The target is a TetR/AcrR family transcriptional regulator from Mycobacteroides: MRIQKKLKEAALSLLSDRHIETMTVSEITECAAVSRQAFYQHFSDRDDLIAAAMIDTIQAAVFVSTDTDPARRIHRLVDVAIHSEALCRNLRPSAASERLADYFQALLRDMAEPLAQASAGEHTSACAASAGEKKHALTVFLAGGLGEIIKFAVNCSGRPGDELSVETVHQMVDHCLETLRPHARKNRTIASSSITKGRPVTHT

The starting design is a 72-residue minibinder: MSEKEKKKKELKEVKEEFIELKKEYDKAVDRYDEEVEKNDSPEVRKKFRKEKKEFEEKFREIQKKAFRIDVD

This is the structural model for those sequences.
């Protein structure tokens, strides 16, 4: 079994039980049955290892799934974040949590880009530069809003009396995503809605 | 072939591409493990970190390709 995998599994097992700042490289390597030399051959420090392990978990949950609908992929990421609240609590504050947050924001932008592209450019290609600027702005806007919704949900899920239902969080995500849907004209949208089973949505 | 079926096939090809890249990465890690066991030096470690970063960029590009496929 690969040294990286042994280290990552050991680190996540320990992180599930206690805060990252109480964990040592020696404890991780002992748990993984590998040497400290092998650790430093693969990772620069404890936080590097733990960030890599958390990122692997997120990537597996998001990419390996067979669901390709952009909105459903975002909803899956929301579920991963909510279900990882205890691990995230044991991770914060740390350099590992900062690295994970950077990865998470980049992932949200990559997931949001196709939705922003669909919103920005379908009707006019006369000015590609303007379409590109609109796509970029909408990508950043959508990813930022989704990031804040997820952060809010994670902060609430561990507090008695402040709990949001998982369903409420997903509804907030849907409302955010609907801000990018063009207003449907009944004549054209009816044909598209019939094919996709989508409901026309409006917003102001 | 319907447009939906074309997109499902396209996604399957991207997932196969991801799996093959992961196999290539795993082989690179195995070669590195053997190399550092014989000759652990700053140069060997630096070379692998650069190679790992190149793999990470390729994984991200495949992931972005998958995100751009709308099956529904």
């Amino acid at each position: 079994m690969r040294i990286q995998k042994k280290l990552k599994e050991a680190a996540l097992s320990l992180l599930s039980d206690r805060h990252i700042e109480t964990m040592t490289v020696s404890e991780i390597t002992e748990c993984a049955a590998v040497s400290r030399q092998a650790f430093y051959q693969h990772f620069s420090d404890r936080d590097d290892l733990i960030a890599a392990a958390m990122i692997d978990t997120i990537q597996a949950a998001v990419f390996v799934s067979t669901d390709t609908d952009p909105a459903r992929r975002i909803h899956r990421l929301v579920d991963v974040a909510i279900h990882s609240e205890a691990l995230c609590r044991n991770l914060r504050p740390s350099a590992a949590s900062e690295r994970l947050a950077d990865y998470f924001q980049a992932l949200l932008r990559d997931m949001a880009e196709p939705l922003a592209q669909a919103s920005a450019g379908e009707h006019t290609s006369a000015c590609a530069a303007s379409a590109g600027e609109k796509k970029h702005a909408l990508t950043v806007f959508l990813a930022g809003g989704l990031g804040e919704i997820i952060k809010f949900a994670v902060n609430c899920s561990g507090r008695p009396g402040d709990e949001l239902s998982v369903e409420t969080v997903h509804q907030m995500v849907d409302h955010c995503l609907e801000t990018l849907r063009p207003h449907a004209r009944k004549n054209r949208t009816i044909a598209s809605s019939s094919i996709t089973k989508g409901r026309p949505v409006t917003h102001t | 072939m319907s447009e939906k079926e074309k997109k499902k096939k396209e996604l399957k090809e991207v997932k196969e591409e991801f799996i093959e890249l992961k196999k290539e990465y795993d082989k690179a890690v195995d070669r590195y493990d053997e190399e550092v066991e014989k000759n652990d030096s700053p140069e060997v470690r630096k070379k692998f970190r650069k190679e790992k970063k190149e793999f990470e960029e390729k994984f991200r590009e495949i992931q972005k390709k998958a995100f751009r496929i709308d099956v529904d």

The binder's two helices span a long site. At one end lie the target's polar Gln37, Gln41 and His42; toward the other, its Val62, Phe63, Leu107 and Met111 form a hydrophobic patch bordered by Arg73 and Asp110. All structures and outcomes here are computed predictions, not measurements. Each round changes the parent sequence, meaning the best binder so far.

## Round 1

Binder Lys15 hydrogen-bonds to the target's Ser65 backbone, Tyr25 grazes its Gln4, and Asp40 hydrogen-bonds to its Gln37 and Gln41. Is a K15N, Y25R, D40T variant likely to gain or lose affinity?

It is predicted to lose affinity, so the parent stays. Asn15 keeps the backbone bond, but Arg25 finds no stable partner, Thr40 loses both hydrogen bonds, and binder Arg45 releases target Tyr40 and Gln41. These losses may outweigh new contacts elsewhere.

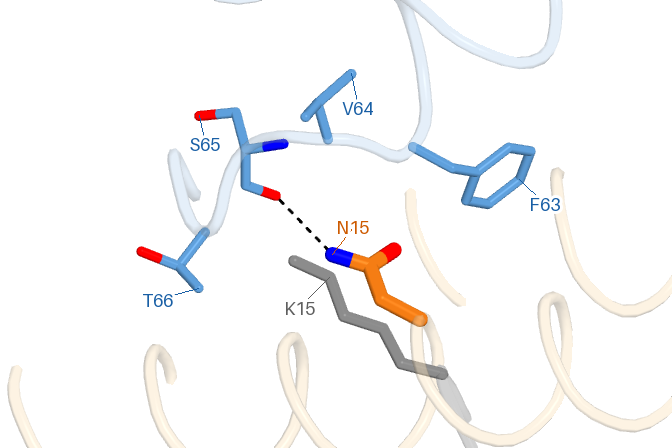
K15N beside target Phe63, Ser65 and Thr66, with the old side chain gray, the new one orange and target residues blue. Only one of the repeated predictions is pictured each time, with dashes for its possible hydrogen bonds; the description keeps to bonds found in a majority of the models.

## Round 2

Binder Phe18 rests against target Phe63. Is F18R positive, negative or null for affinity?

Strongly negative, by prediction, and it is discarded. The binder can no longer be placed reliably, probably because a charged side chain suits this aromatic contact poorly.

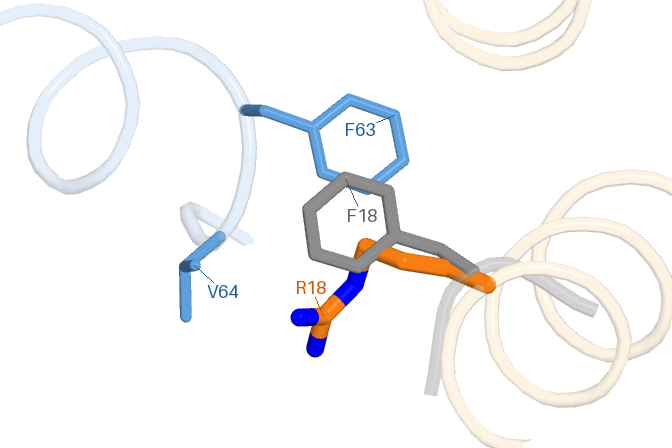
F18R overlaid on the parent's pose, near target Phe63 and Val64.

## Round 3

Binder Phe67 nestles among target Val62, Arg73, Leu107, Asp110 and Met111, and its backbone hydrogen-bonds to that arginine. Is it true that F67P strengthens predicted binding?

False; predicted binding gets much weaker, and the parent stands. No dependable complex emerges. Proline probably leaves the patch unfilled and may distort the helix.

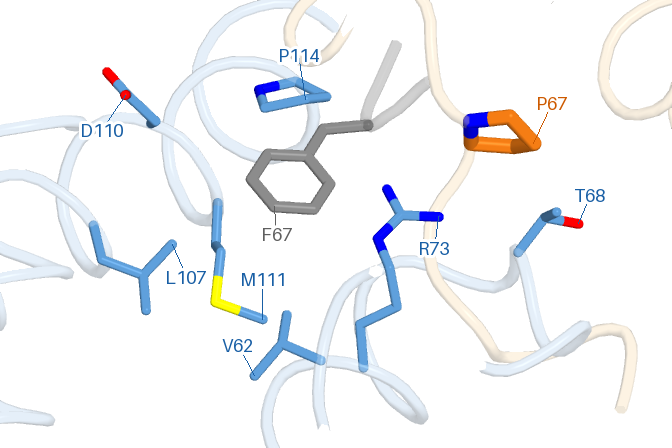
F67P overlaid on the parent's pose, among target Val62, Arg73, Leu107 and Met111.

## Round 4

Binder Asp40 bonds to target Gln37 and Gln41, while Val71, in the binder's tail, touches target Thr68. Where does D40N with V71A land relative to the parent sequence?

Far below it in the prediction. Ala71 still touches Thr68, but Asn40 loses its partners and binder Arg45 again lets go. The echo of round 1 suggests that aspartate helps secure this end, though neither round isolates it.

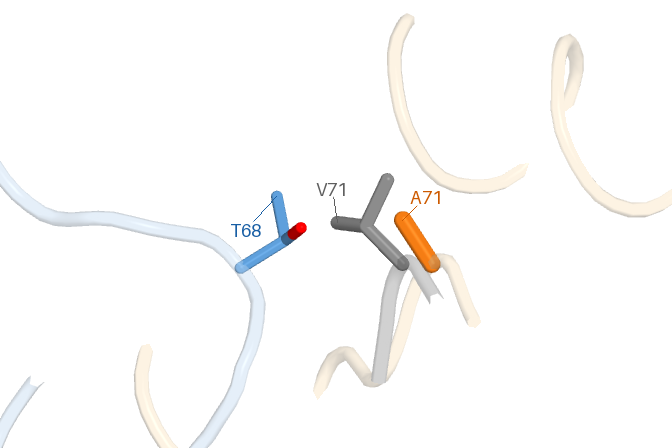
V71A beside target Thr68.

## Round 5

Binder Tyr32 lies against target Gln41 and His42, hydrogen-bonding to the Gln41 backbone. Is Y32H likely to gain or lose affinity?

A gain is predicted, and this variant becomes the parent sequence. His32 keeps the bond but sheds the packing. Binder Lys52 now bonds to the target's His42 backbone, binder Val29 meets target Gln4, and binder Arg45 trades its bond to target Tyr40 for packing. The smaller ring may let both helices settle better.

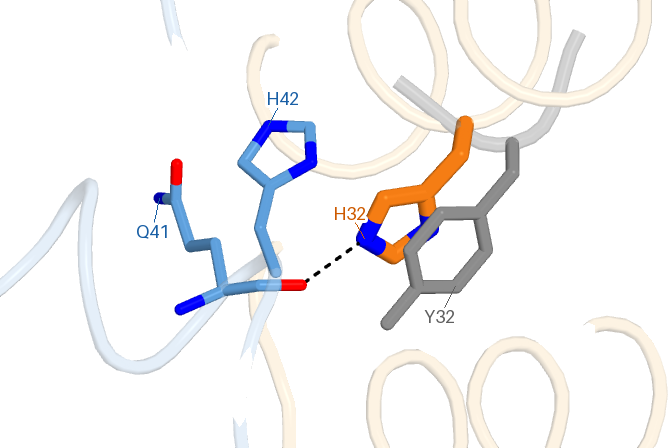
Y32H beside target Gln41 and His42.

## Round 6

Binder Val29 touches the target's Gln4, Asp30 brushes its Met1, and Arg45 lies along its Tyr40 and Gln41. How do V29A, D30K and R45Y together rate for affinity?

Strongly negative in the prediction, with no trustworthy placement. Lost packing at 29 or a rigid ring at 45 could be responsible, but the effects cannot be separated.

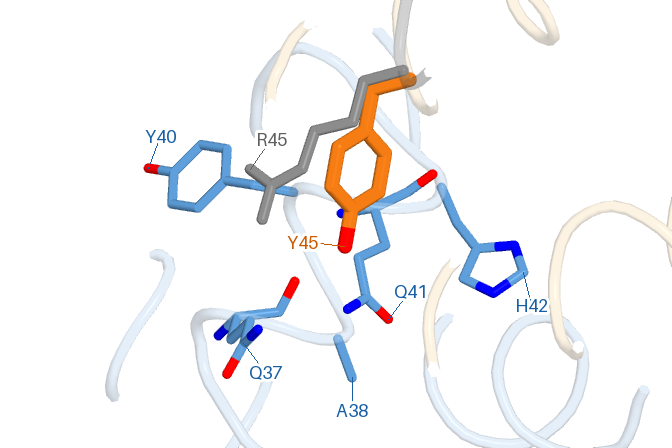
R45Y overlaid on the parent's pose, near target Gln37, Tyr40 and Gln41.

## Round 7

Binder Val36 touches target Gln41, and binder Phe67 occupies the hydrophobic patch. Do V36A and F67Y strengthen predicted binding?

No; predicted binding is far weaker. Ala36 still meets Gln41, and Tyr67 keeps the old ring's neighbours except target Phe63, so the contacts explain little. Burying a hydroxyl may be costly, as may shrinking residue 36.

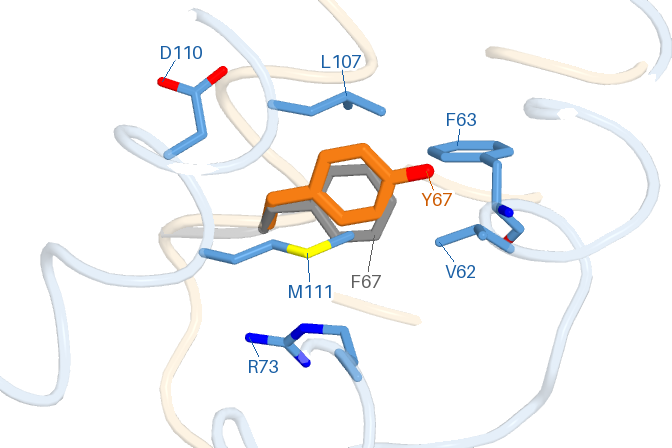
F67Y among target Val62, Phe63, Arg73, Leu107, Asp110 and Met111.

## Round 8

Glu56, in the binder's second helix, forms a salt bridge with target Arg99. Where does E56I land against the parent sequence?

Far below it, with the computed arrangement left uncertain. Isoleucine cannot pair with arginine's charge, which suggests the bridge matters.

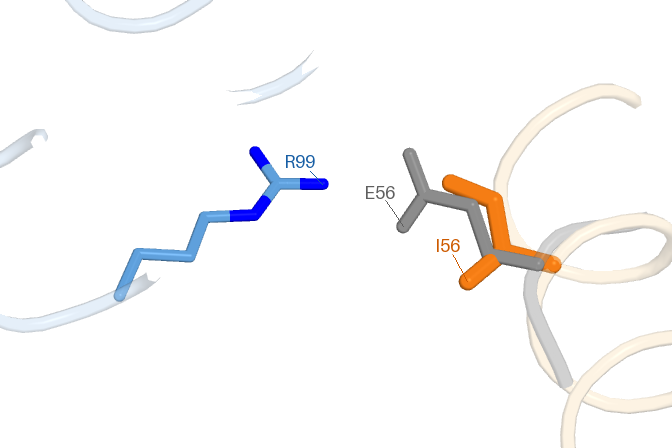
E56I overlaid on the parent's pose, beside target Arg99.

## Round 9

Binder Tyr25 hydrogen-bonds to the target's Gln4, Phe48 leans on its His42, and the Ile69 backbone bonds to its Arg73. Are Y25I, F48L and I69T likely to raise or lower affinity?

They are predicted to lower it sharply, leaving no clear binding geometry. Removing two aromatic rings may cost packing and a hydrogen bond, but no single change can be blamed.

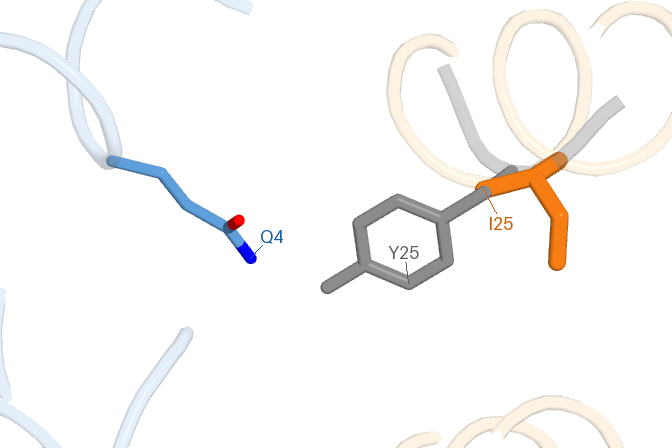
Y25I overlaid on the parent's pose, beside target Gln4.

## Round 10

Binder Gln63 hydrogen-bonds to target Gln59 and Tyr103 and touches target Phe63; binder Ile69 makes its backbone bond to target Arg73. Is Q63M with I69V positive, negative or null for affinity?

Positive, by prediction, and both changes carry forward. Met63 settles against target Gln59, Val62 and Phe63, and Val69 against target Thr68. Hydrophobic packing plausibly outweighs the polar bonds lost, which include backbone bonds to Arg73 and binder Arg68's salt bridge with target Asp110.

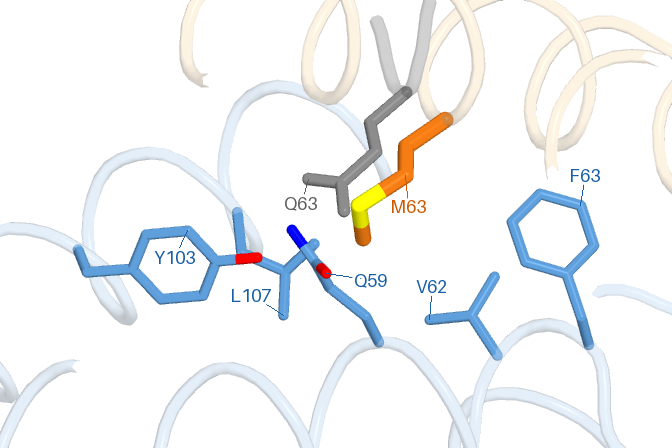
Q63M among target Gln59, Val62, Phe63, Tyr103 and Leu107.

## Round 11

Binder Lys8 skims target Thr66 and Thr68, while binder Arg60 forms a salt bridge with target Asp110. Is it true that K8R with R60A improves predicted binding?

False; predicted binding weakens greatly, and the binder's position is unresolved. Losing the bridge seems the likelier cause, since K8R preserves charge at a marginal contact.

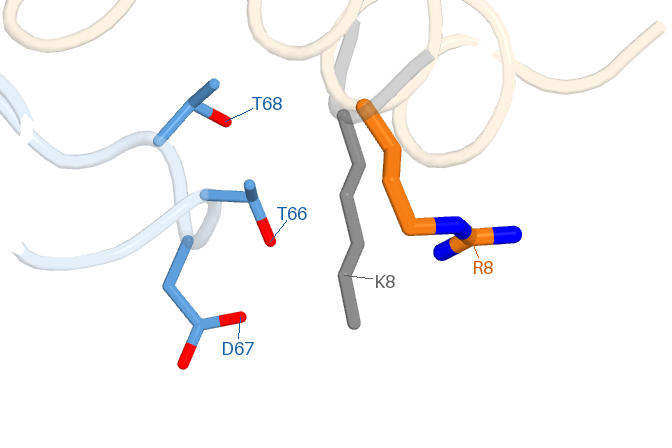
K8R overlaid on the parent's pose, near target Thr66, Asp67 and Thr68.

## Round 12

Binder Lys12 has no lasting target contact, whereas Met63 and Phe67 cover the target's hydrophobic patch. Where do K12R, M63N and F67D leave the design?

Far below the parent sequence, without a reliable modelled complex. Asparagine and aspartate are probably too polar for this surface.

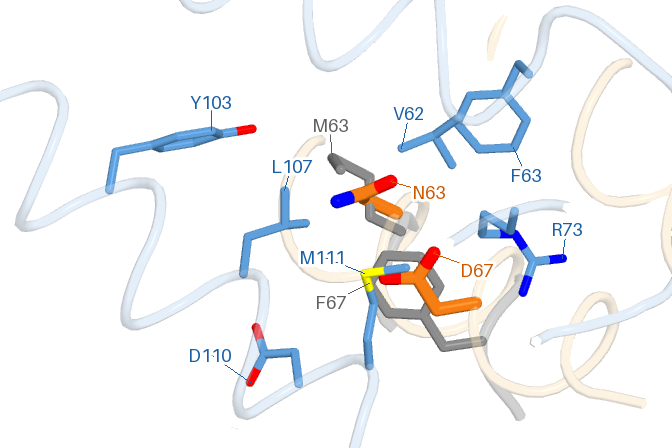
F67D and M63N overlaid on the parent's pose, near target Val62, Phe63, Leu107 and Asp110.

## Round 13

Asp70, in the binder's tail, only just reaches target Thr68. Is D70N likely to gain or lose affinity?

A large loss is predicted, and no convincing complex forms. The slight original contact does not explain this.

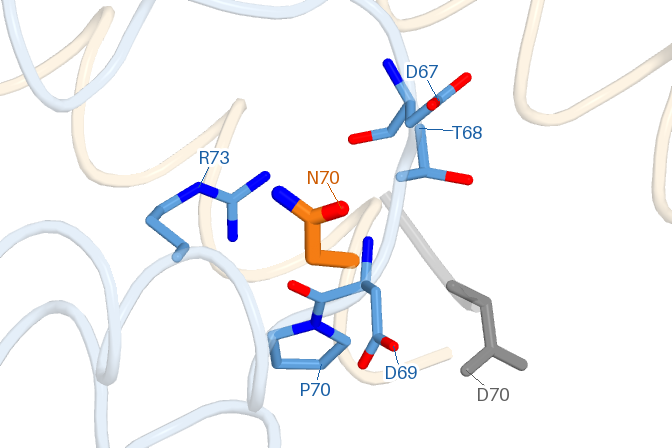
D70N overlaid on the parent's pose, near target Thr68, Pro70 and Arg73.

## Round 14

On the binder's first helix, Leu11 touches target Thr66 and Thr68, while Tyr25 and Val29 both meet target Gln4. How do L11T, Y25N and V29H rate for affinity?

Strongly negative in the prediction, with the docking uncertain. Three more polar side chains may erode packing along the helix, though their shares are unknown.

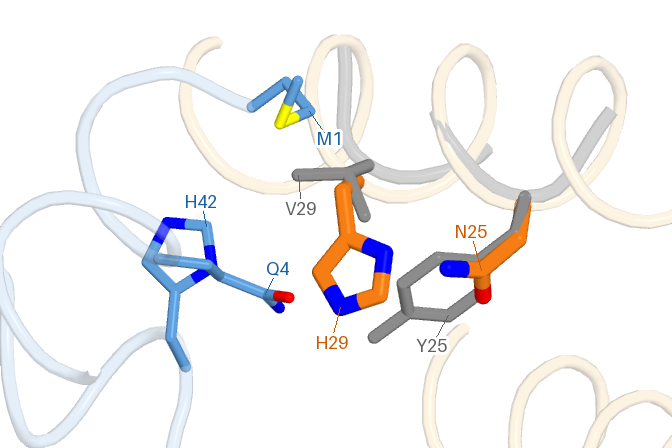
V29H and Y25N overlaid on the parent's pose, near target Met1, Gln4 and His42.

## Round 15

Binder Asp26 sits against target Met1. Does D26E strengthen predicted binding?

No; predicted binding is essentially unchanged, so Asp26 stays. Glu26 keeps the charge and the contact. Binder Tyr25 and Val29 now reach Met1 too, apparently to little effect.

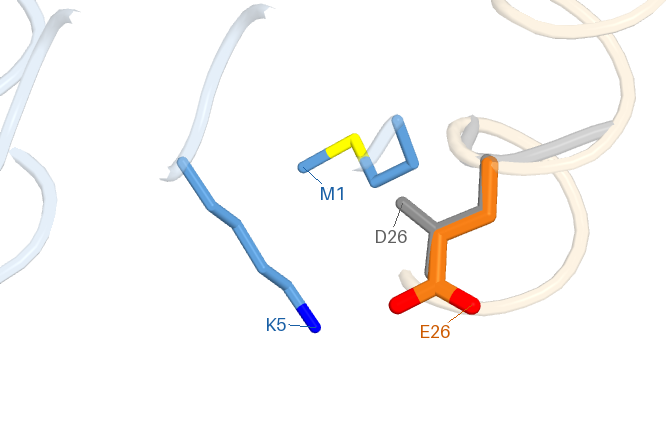
D26E beside target Met1 and Lys5.

## Round 16

Binder Lys4 lacks a regular partner, Ala66 touches the target's Phe63, and Asp70 grazes its Thr68. Where does a K4E, A66L, D70G variant land relative to the parent sequence?

Above it in the prediction, and all three changes are kept. Glu4 hydrogen-bonds to target Thr68, Leu66 covers target Val62 and Phe63, and Gly70 makes only glancing contact. The backbones of binder Leu66 and Phe67 bond to target Arg73. Fuller packing and a more flexible tail may both help, but no change is isolated. Despite round 13, aspartate at 70 appears dispensable in this setting.

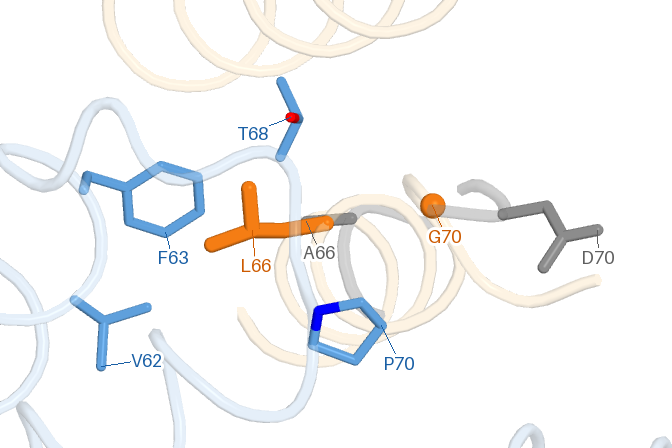
A66L and D70G near target Val62, Phe63, Thr68 and Pro70.

The best design carries K4E, Y32H, Q63M, A66L, I69V and D70G, and its confidently modelled interface ranks far above the starting one: MSEEEKKKKELKEVKEEFIELKKEYDKAVDRHDEEVEKNDSPEVRKKFRKEKKEFEEKFREIMKKLFRVGVD

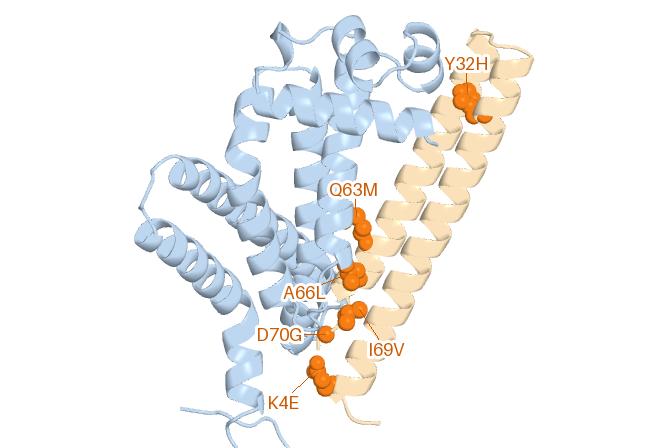
The final complex, with the target pale blue, the binder pale orange and side chains that differ from the start as orange spheres.

## What does this target want from a binder?

The predictions favor hydrophobic cover for target Val62, Phe63, Leu107 and Met111. Binder Phe18 and Phe67 have the most direct support, while Met63 and Leu66 arrive alongside other changes. They also favor complementary charges, with binder Glu56 facing target Arg99 and, less certainly, binder Arg60 facing target Asp110.

At the polar end, they prefer histidine to tyrosine at binder position 32. Grouped changes also argue for keeping binder Asp40 and Arg45 beside target Gln41, and binder Tyr25 and Val29 beside target Gln4.

They disfavor charge or proline on the hydrophobic patch, and nonpolar replacements at binder positions 56 and 60. Even mild changes at the edge need checking, as the steep predicted loss with D70N shows.